Client: The target is large ribosomal subunit protein uL30 from an unclassified Methanothrix.

Target sequence: MFAVVRLRGEVNLRPEVKDTLAMLRIHRVNHCAVVGENHHYRGMIQKVKDYVAWGKIDDDTLAMLLEKRGRLSGNRRLTEQFLKENTPYRSFREFASAVNSGSASLTDYGIKPIFRLHPARGGLKTTKKTAGQGGDVGFREDLADLIKRMR

Starting binder sequence: GVSKKEAKKIAKAVLKELKKEDVSIYSGKATVKEFKKFLKEAYKEGVSPEEFRERVEGFVDDNAASLHKNLKKLMKDVEDLDLDDDDFDDDDQ

The predicted pose of the binder on its target:
Amino acid sequence: MFAVVRLRGEVNLRPEVKDTLAMLRIHRVNHCAVVGENHHYRGMIQKVKDYVAWGKIDDDTLAMLLEKRGRLSGNRRLTEQFLKENTPYRSFREFASAVNSGSASLTDYGIKPIFRLHPARGGLKTTKKTAGQGGDVGFREDLADLIKRMR
Amino acid sequence: GVSKKEAKKIAKAVLKELKKEDVSIYSGKATVKEFKKFLKEAYKEGVSPEEFRERVEGFVDDNAASLHKNLKKLMKDVEDLDLDDDDFDDDDQ
């Protein structure tokens, strides 16, 4: 799975960028979408690359997101009890592994594929440069570190 | 749980932050009536003030486009809302 974190909330976005952010359901800064690793999502991420930090998400990071920020479609907290009662999975880690491998889908169980994160602890370097240029946006191999500072 | 006074204060604070949002928010179609029903349900569940805030923020984010259009009415309606009212059809009044 890819995680896509919106870092810029600039006004006067180009229509194709606005439409793509809406399709990814990351309407606000600090929202994180978790999406599949297909050419369709990869194309969408490229259209918004100057506004997001993104990368592959590991099972541990996805489990942390589910535990700390997971919400059901009614905005109730996702709990391990909900998993045990409504899914074949017993823990956030087991469920995250299944979601990340494609064996399970968040929305099939009424779980929002969007996570509202806190602003990054310690702040951001700059949202005007990519991670490779010393900033925060674009593809990041260290995406887990950013997400952990935003939990 | 969250008190009536605190629940209303939280809801108004979240709506006030929505006022600051630009036109890039284009999601959701929840009505004023649905928002009021949501607030009553969350309040009656007896959740903590922190959990109440998280739920209101989530609902507002999911429905920011429609709620922004009705923001002035929403702010007034939240002030006057009876959170203990068991009647989920608010238009019968």
């Amino acid at each position: 799975m890819f995680a896509v974190v919106r870092l810029r909330g600039e006004v006067n976005l180009r229509p194709e960028v606005k439409d793509t952010l809406a399709m990814l359901r990351i309407h606000r800064v600090n929202h994180c979408a978790v999406v599949g690793e297909n050419h369709h999502y990869r194309g969408m991420i490229q259209k918004v690359k100057d506004y997001v930090a993104w990368g592959k998400i590991d099972d541990d990071t996805l489990a942390m997101l589910l535990e700390k920020r997971g919400r059901l479609s009614g905005n109730r907290r996702l709990t391990e009890q909900f998993l045990k009662e409504n899914t074949p999975y017993r823990s956030f880690r087991e469920f995250a592994s299944a979601v990340n491998s494609g064996s399970a889908s968040l929305t099939d169980y009424g779980i929002k594929p969007i996570f509202r994160l806190h602003p990054a602890r310690g702040g951001l370097k700059t949202t005007k440069k990519t991670a490779g240029q010393g900033g925060d946006v674009g593809f990041r191999e260290d995406l887990a570190d950013l997400i952990k500072r935003m939990r | 749980g969250v008190s009536k006074k605190e629940a209303k204060k939280i809801a108004k604070a979240v709506l006030k932050e929505l006022k600051k949002e630009d036109v890039s928010i284009y999601s959701g179609k929840a009505t004023v009536k649905e928002f009021k029903k949501f607030l009553k349900e969350a309040y009656k569940e007896g959740v903590s003030p922190e959990e109440f805030r998280e739920r209101v923020e989530g609902f507002v984010d999911d429905n920011a486009a429609s709620l922004h259009k009705n923001l002035k009415k929403l702010m007034k309606d939240v002030e006057d809302l009876d959170l203990d009212d068991d009647d989920f059809d608010d238009d019968d009044q």

Consultant: All structures and binding effects discussed here are computed predictions, not experimental measurements.

Client: The first mutant is D22M, in a binder loop where the aspartate only grazes the target's E10 and V11. What happens?

Consultant: Predicted affinity falls, so the starting design stays. The mutant cannot be placed reliably on the target, and the aspartate's faint contacts do not explain the loss.

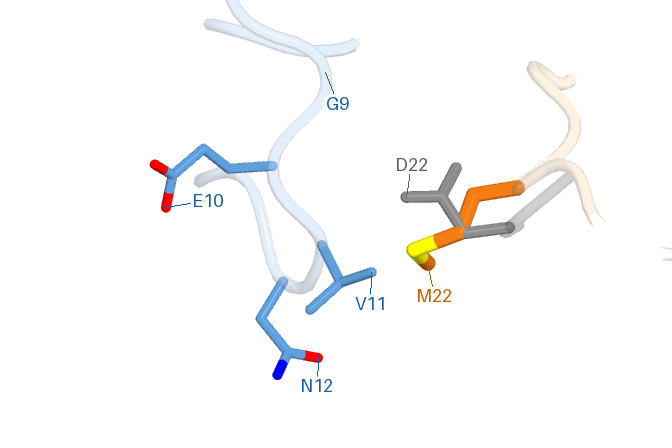
D22M overlaid on the earlier pose near target G9, E10, V11 and N12, with the old side chain gray, the new one orange and target residues blue. The close-ups each come from a single predicted structure, whose polar contacts are dashed; only those that persist from model to model count as bonds in the text.

Client: What about R55W? This arginine in the binder's third helix lies against target N75 and R76, close to the like charges of R71 and R76.

Consultant: It is predicted to diminish binding greatly and is dropped. No dependable bound arrangement emerges. Although tryptophan removes the charge repulsion, its rigid ring may not fit where the long, flexible arginine does.

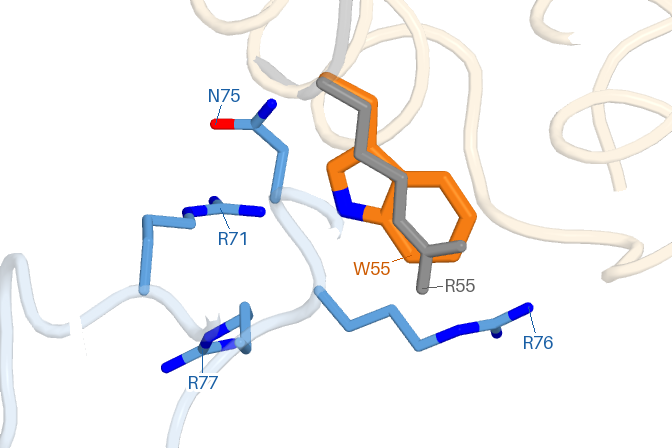
R55W overlaid on the earlier pose, beside target R71, N75, R76 and R77.

Client: E21W replaces a binder loop glutamate that rests against target R28 and forms a salt bridge with it. How does that fare?

Consultant: Predicted affinity rises, making this the best design so far. W21 lies against R28 without the salt bridge, and binder D61 loses its contacts with that arginine too. A broad aromatic face is a good partner for arginine, which may outweigh those losses.

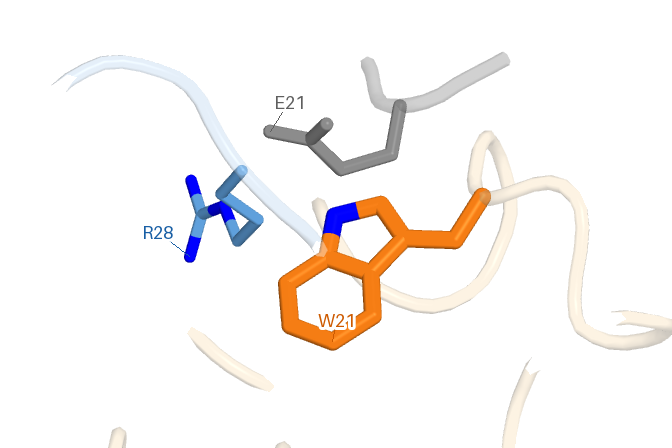
E21W beside target R28.

Client: With W21 in place, E57Q changes a third-helix glutamate that forms a salt bridge with target R116. What is the result?

Consultant: The mutation is computed to be unfavorable and is not kept. Glutamine is similar in size but neutral, so the bridge disappears, leaving a slight contact with target R28. That alone does not establish the lost charge as the cause.

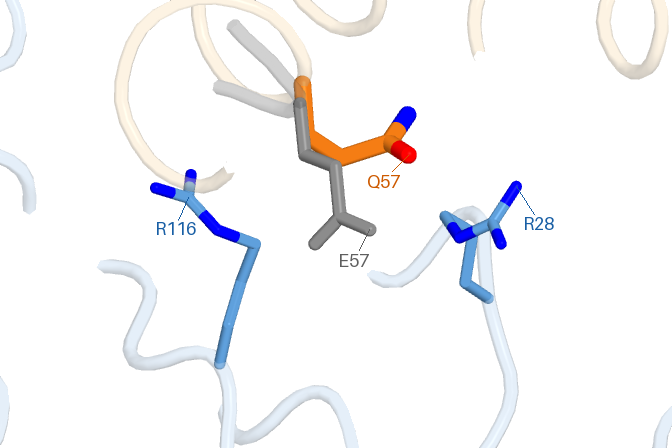
E57Q with target R28 and R116.

Client: Next are Y26F and E54K together. The binder's loop Y26 leans on target H27, while E54, in the third helix, has a salt bridge and a backbone hydrogen bond with target R116.

Consultant: Predicted affinity falls sharply, and neither is retained. The binder has no reliable placement. Putting lysine opposite an arginine is a plausible cause, but its effect cannot be separated from the loss of the tyrosine hydroxyl.

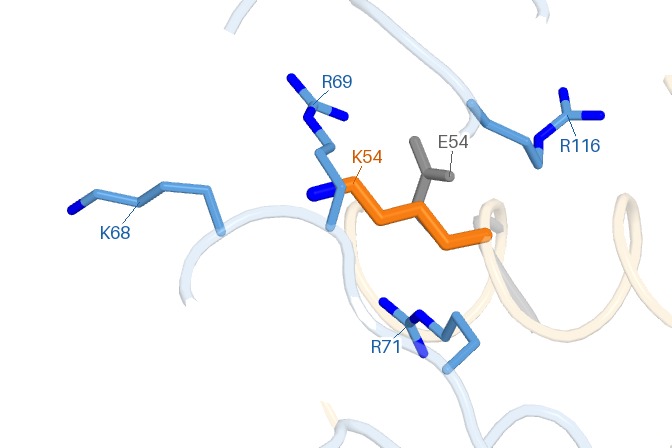
E54K with target K68, R69, R71 and R116.

Client: And E51N with E57D? Both glutamates sit in the binder's third helix, E51 forming a salt bridge with target R71 and E57 with target R116.

Consultant: The pair is computed to be highly unfavorable and is set aside. How it would dock is uncertain. One mutation removes a charge and both shorten the side chain, so either could weaken the pairing with an arginine.

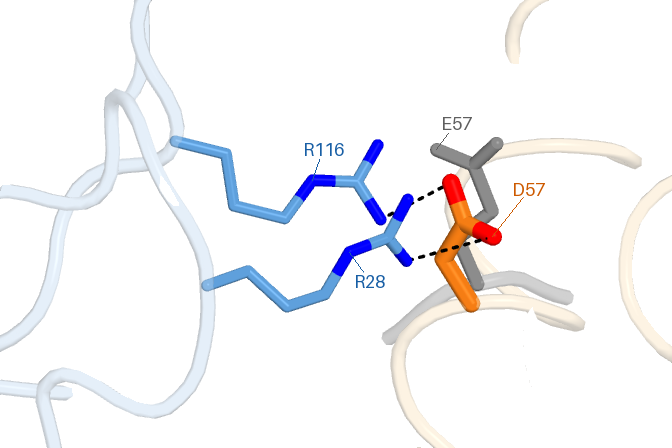
E57D near target R28 and R116.

Client: W21N puts asparagine in place of the loop tryptophan lying against target R28. Which way does that go?

Consultant: It is predicted to diminish binding, so W21 stays. N21 hardly reaches R28. Binder D61 gains salt bridges to R28 and R116, but binder I25 comes away from target K18 and H27, and E54 loses its backbone hydrogen bond. The large ring may therefore help seat the surrounding loop as well as cover R28.

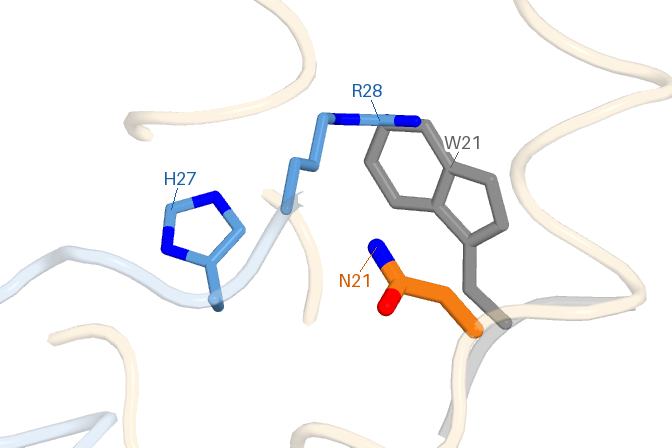
W21N beside target H27 and R28.

Client: What does E51H do alone, at the binder's salt bridge to target R71?

Consultant: Predicted affinity falls steeply, and E51 is kept. No trustworthy complex is predicted. Histidine is mostly neutral and probably cannot replace a carboxylate facing arginine.

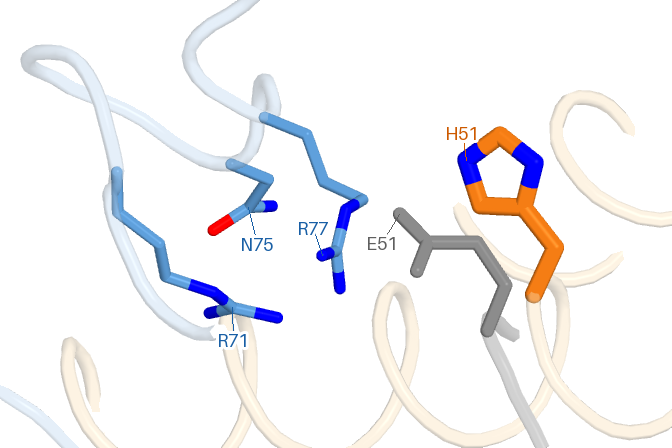
E51H with target R71, N75 and R77.

Client: E54K and E57K change two binder glutamates that both pair with target R116. What follows?

Consultant: Together they are predicted to diminish binding severely, and both are discarded. The binding position is left unresolved. Two charge reversals facing a basic surface probably cause repulsion, though the share of each is unknown.

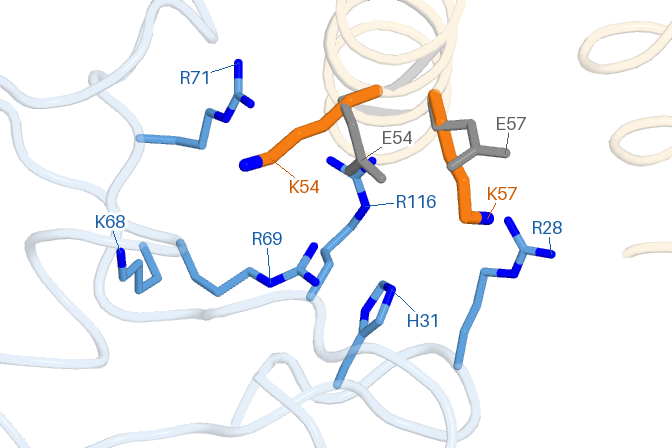
E54K and E57K overlaid on the earlier pose, with target R28, H31, K68, R69, R71 and R116.

Client: How about E54N, putting a neutral amide where the glutamate has its salt bridge and backbone hydrogen bond to target R116?

Consultant: That is computed to be unfavorable, so E54 stays. N54 keeps the backbone bond, hydrogen-bonds to target R71 and R116, and rests against R71. Binder I25 also gains a backbone hydrogen bond to target H27. These additions apparently do not make up for the missing negative charge.

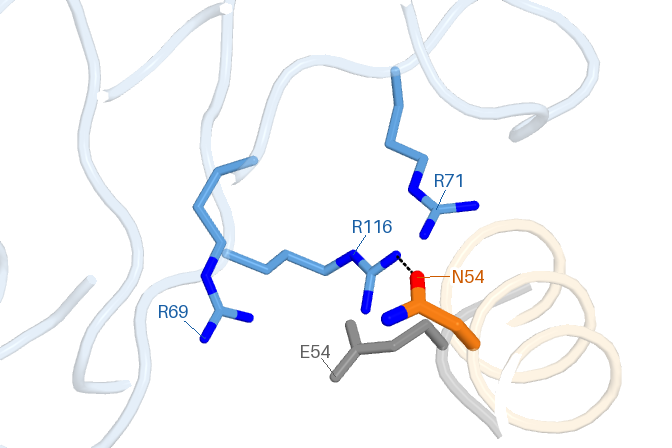
E54N among target R69, R71 and R116.

Client: F38Y adds a hydroxyl to a phenylalanine in the binder's second helix that just brushes target G74. Does it matter?

Consultant: It is predicted to boost binding, and Y38 joins W21 in the best design so far. The tyrosine hydrogen-bonds to the backbone of G74. Glycine has no side chain to grip, so the hydroxyl likely helps by turning a glancing contact with this target loop into a specific one.

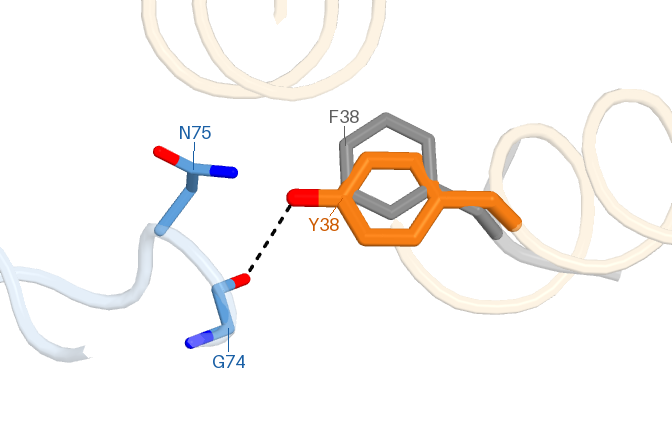
F38Y beside target G74 and N75.

Client: In that design, binder E57 makes only marginal contact with target R116. What does E57L do?

Consultant: Predicted affinity rises, and L57 is carried forward. The leucine has no persistent target contact. Elsewhere, binder Y26 settles against target R28, and binder R55 is no longer close to target R71. The benefit may be indirect, perhaps because leucine suits the helix or adjusts its packing in a way glutamine does not.

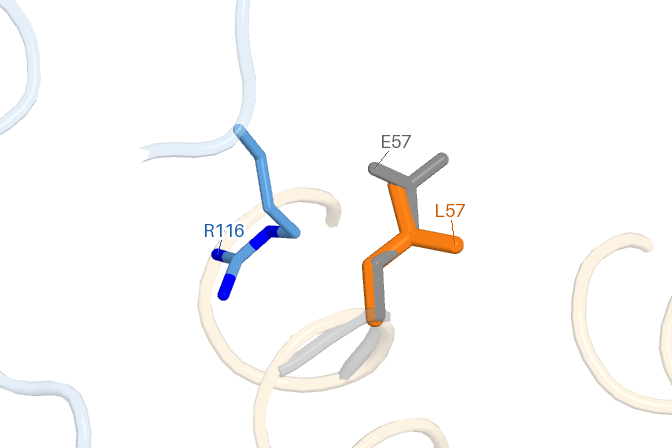
E57L near target R116.

Client: Now E51Y and F59R, both in the third helix. E51 pairs with target R71, and F59 lightly touches target N75.

Consultant: The combination is computed to be strongly unfavorable and is not adopted. It yields no convincing docked structure. Losing the acid at 51 fits the earlier results there, but the added arginine near a basic surface could also contribute.

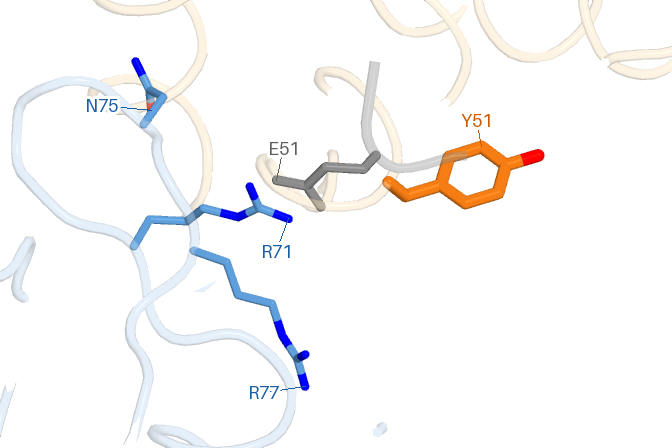
E51Y overlaid on the earlier pose, with target R71, N75 and R77.

Client: What about Y26D with Y38H? Binder Y26 lies against target H27 and R28, and Y38 has its hydrogen bond to the G74 backbone.

Consultant: Predicted affinity falls, so both tyrosines stay. D26 makes a hydrogen bond to H27 and a salt bridge to R28, but H38 only skims G74, and binder D61 loses a hydrogen bond to H27. The new polar contacts may not repay the lost ring packing and hydrogen bonds, though neither mutation can be blamed alone.

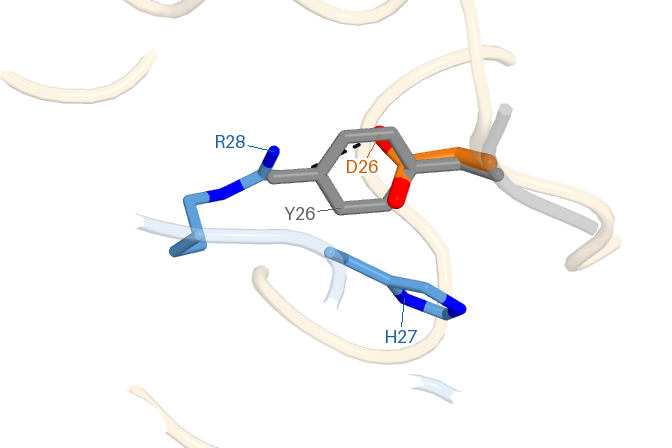
Y26D beside target H27 and R28.

Client: R55D reverses the charge of the binder arginine resting on target N75 and R76, still near R76's positive charge. How does it do?

Consultant: It is predicted to diminish binding greatly, and R55 stays. D55 forms salt bridges with target R71 and R77 and a backbone hydrogen bond with N75, but the binder shifts. Its Y38 moves from G74 to N75, Y26 leaves R28, and E51 loses its bridge to R71. An attractive local pairing seems to come at the expense of the wider fit.

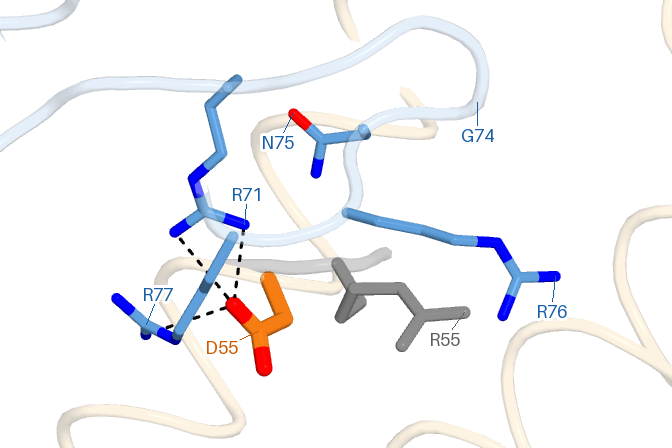
R55D with target R71, G74, N75, R76 and R77.

Client: G1Q changes the binder's N-terminal residue, and L18M its first helix. Neither original residue has a lasting target contact. What do they do together?

Consultant: They are computed to be favorable, and both enter the best design so far. Neither new side chain holds on to the target. However, binder I25 gains contact with target A22, Y26 trades its packing against R28 for a hydrogen bond, and D61 regains a salt bridge to R28. The effect looks indirect and cannot be assigned to either mutation.

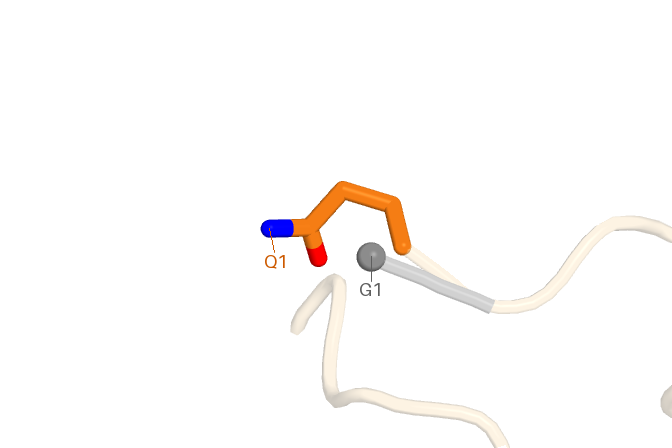
G1Q, with no target residue near enough to be drawn.

Client: D62I replaces a third-helix aspartate that hydrogen-bonds to target N75 and forms a salt bridge with target K112. What is predicted?

Consultant: Predicted affinity falls by a wide margin, so D62 is kept. The mutant finds no well-defined position on the target. Isoleucine can make neither polar interaction, which probably accounts for the loss.

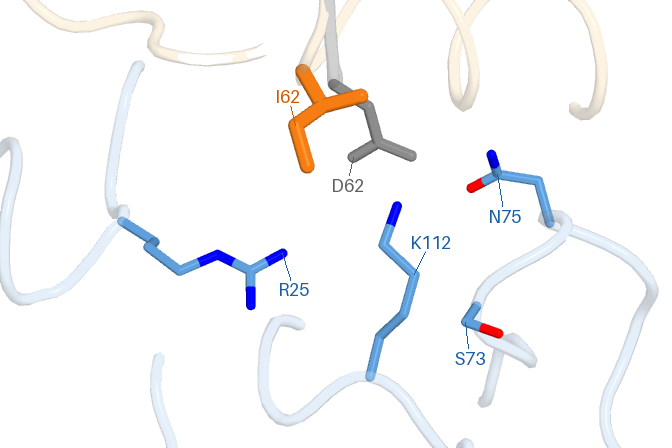
D62I overlaid on the earlier pose, near target R25, S73, N75 and K112.

Client: And E51L, putting leucine where the binder's glutamate pairs with target R71?

Consultant: This is computed to be very unfavorable and is rejected. No credible binding arrangement appears. As with histidine, the likely problem is that R71 loses its negatively charged partner.

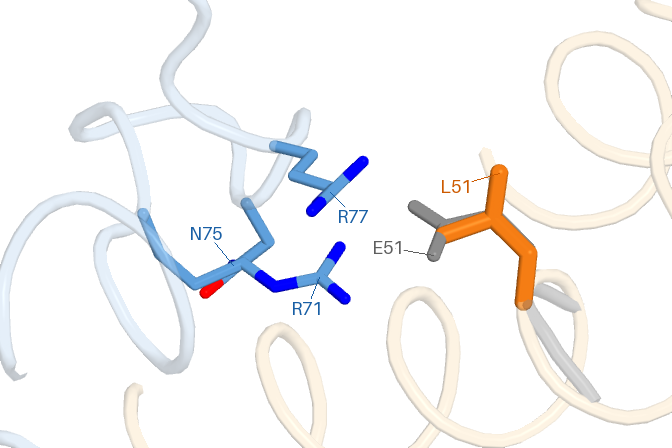
E51L overlaid on the earlier pose, beside target R71, N75 and R77.

Client: Which design is best overall?

Consultant: The one carrying G1Q, L18M, E21W, F38Y and E57L. Its predicted binding is far better than the starting design's, and its interface is modelled with confidence.

Final binder sequence: QVSKKEAKKIAKAVLKEMKKWDVSIYSGKATVKEFKKYLKEAYKEGVSPEEFRERVLGFVDDNAASLHKNLKKLMKDVEDLDLDDDDFDDDDQ

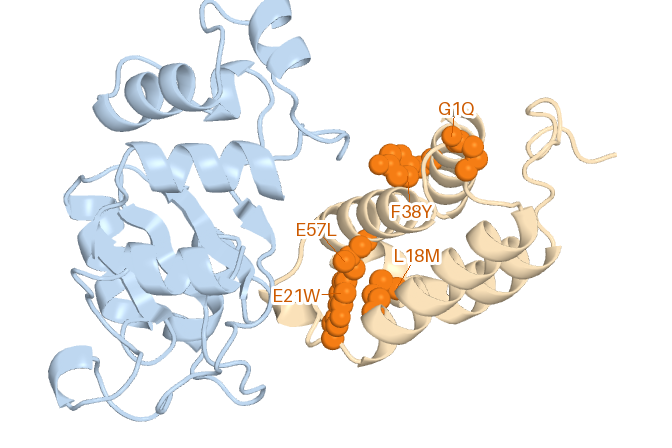
The whole final complex, with the target pale blue, the binder pale orange and side chains that differ from the start as orange spheres.

Client: So what does this target want from a binder?

Consultant: The predictions favor well-placed acids facing its basic surface. On the binder's third helix, E51 pairs with target R71, E54 with R116, and D62 with K112 and N75. Every mutant that replaces one of these is predicted to bind less well. Binder D22, E45 and D61 add salt bridges to target K18, R76 and R28, respectively, although E45 and D61 are never varied.

They also favor aromatic side chains against the target's loops: binder W21 on R28, Y26 against H27 with a hydrogen bond to R28, and Y38 reaching the G74 backbone. Binder I25 supplies nonpolar contact with target K18, A22 and H27, while S24 hydrogen-bonds to K18.

Charge matching has limits. Binder position 55 does better with arginine than with tryptophan or aspartate despite its positive neighbors, and position 57 does best with a leucine that has no steady partner. The predictions argue against neutralizing or reversing the key acids, shrinking the aromatic contacts, and adding salt bridges that pull the rest of the interface out of place.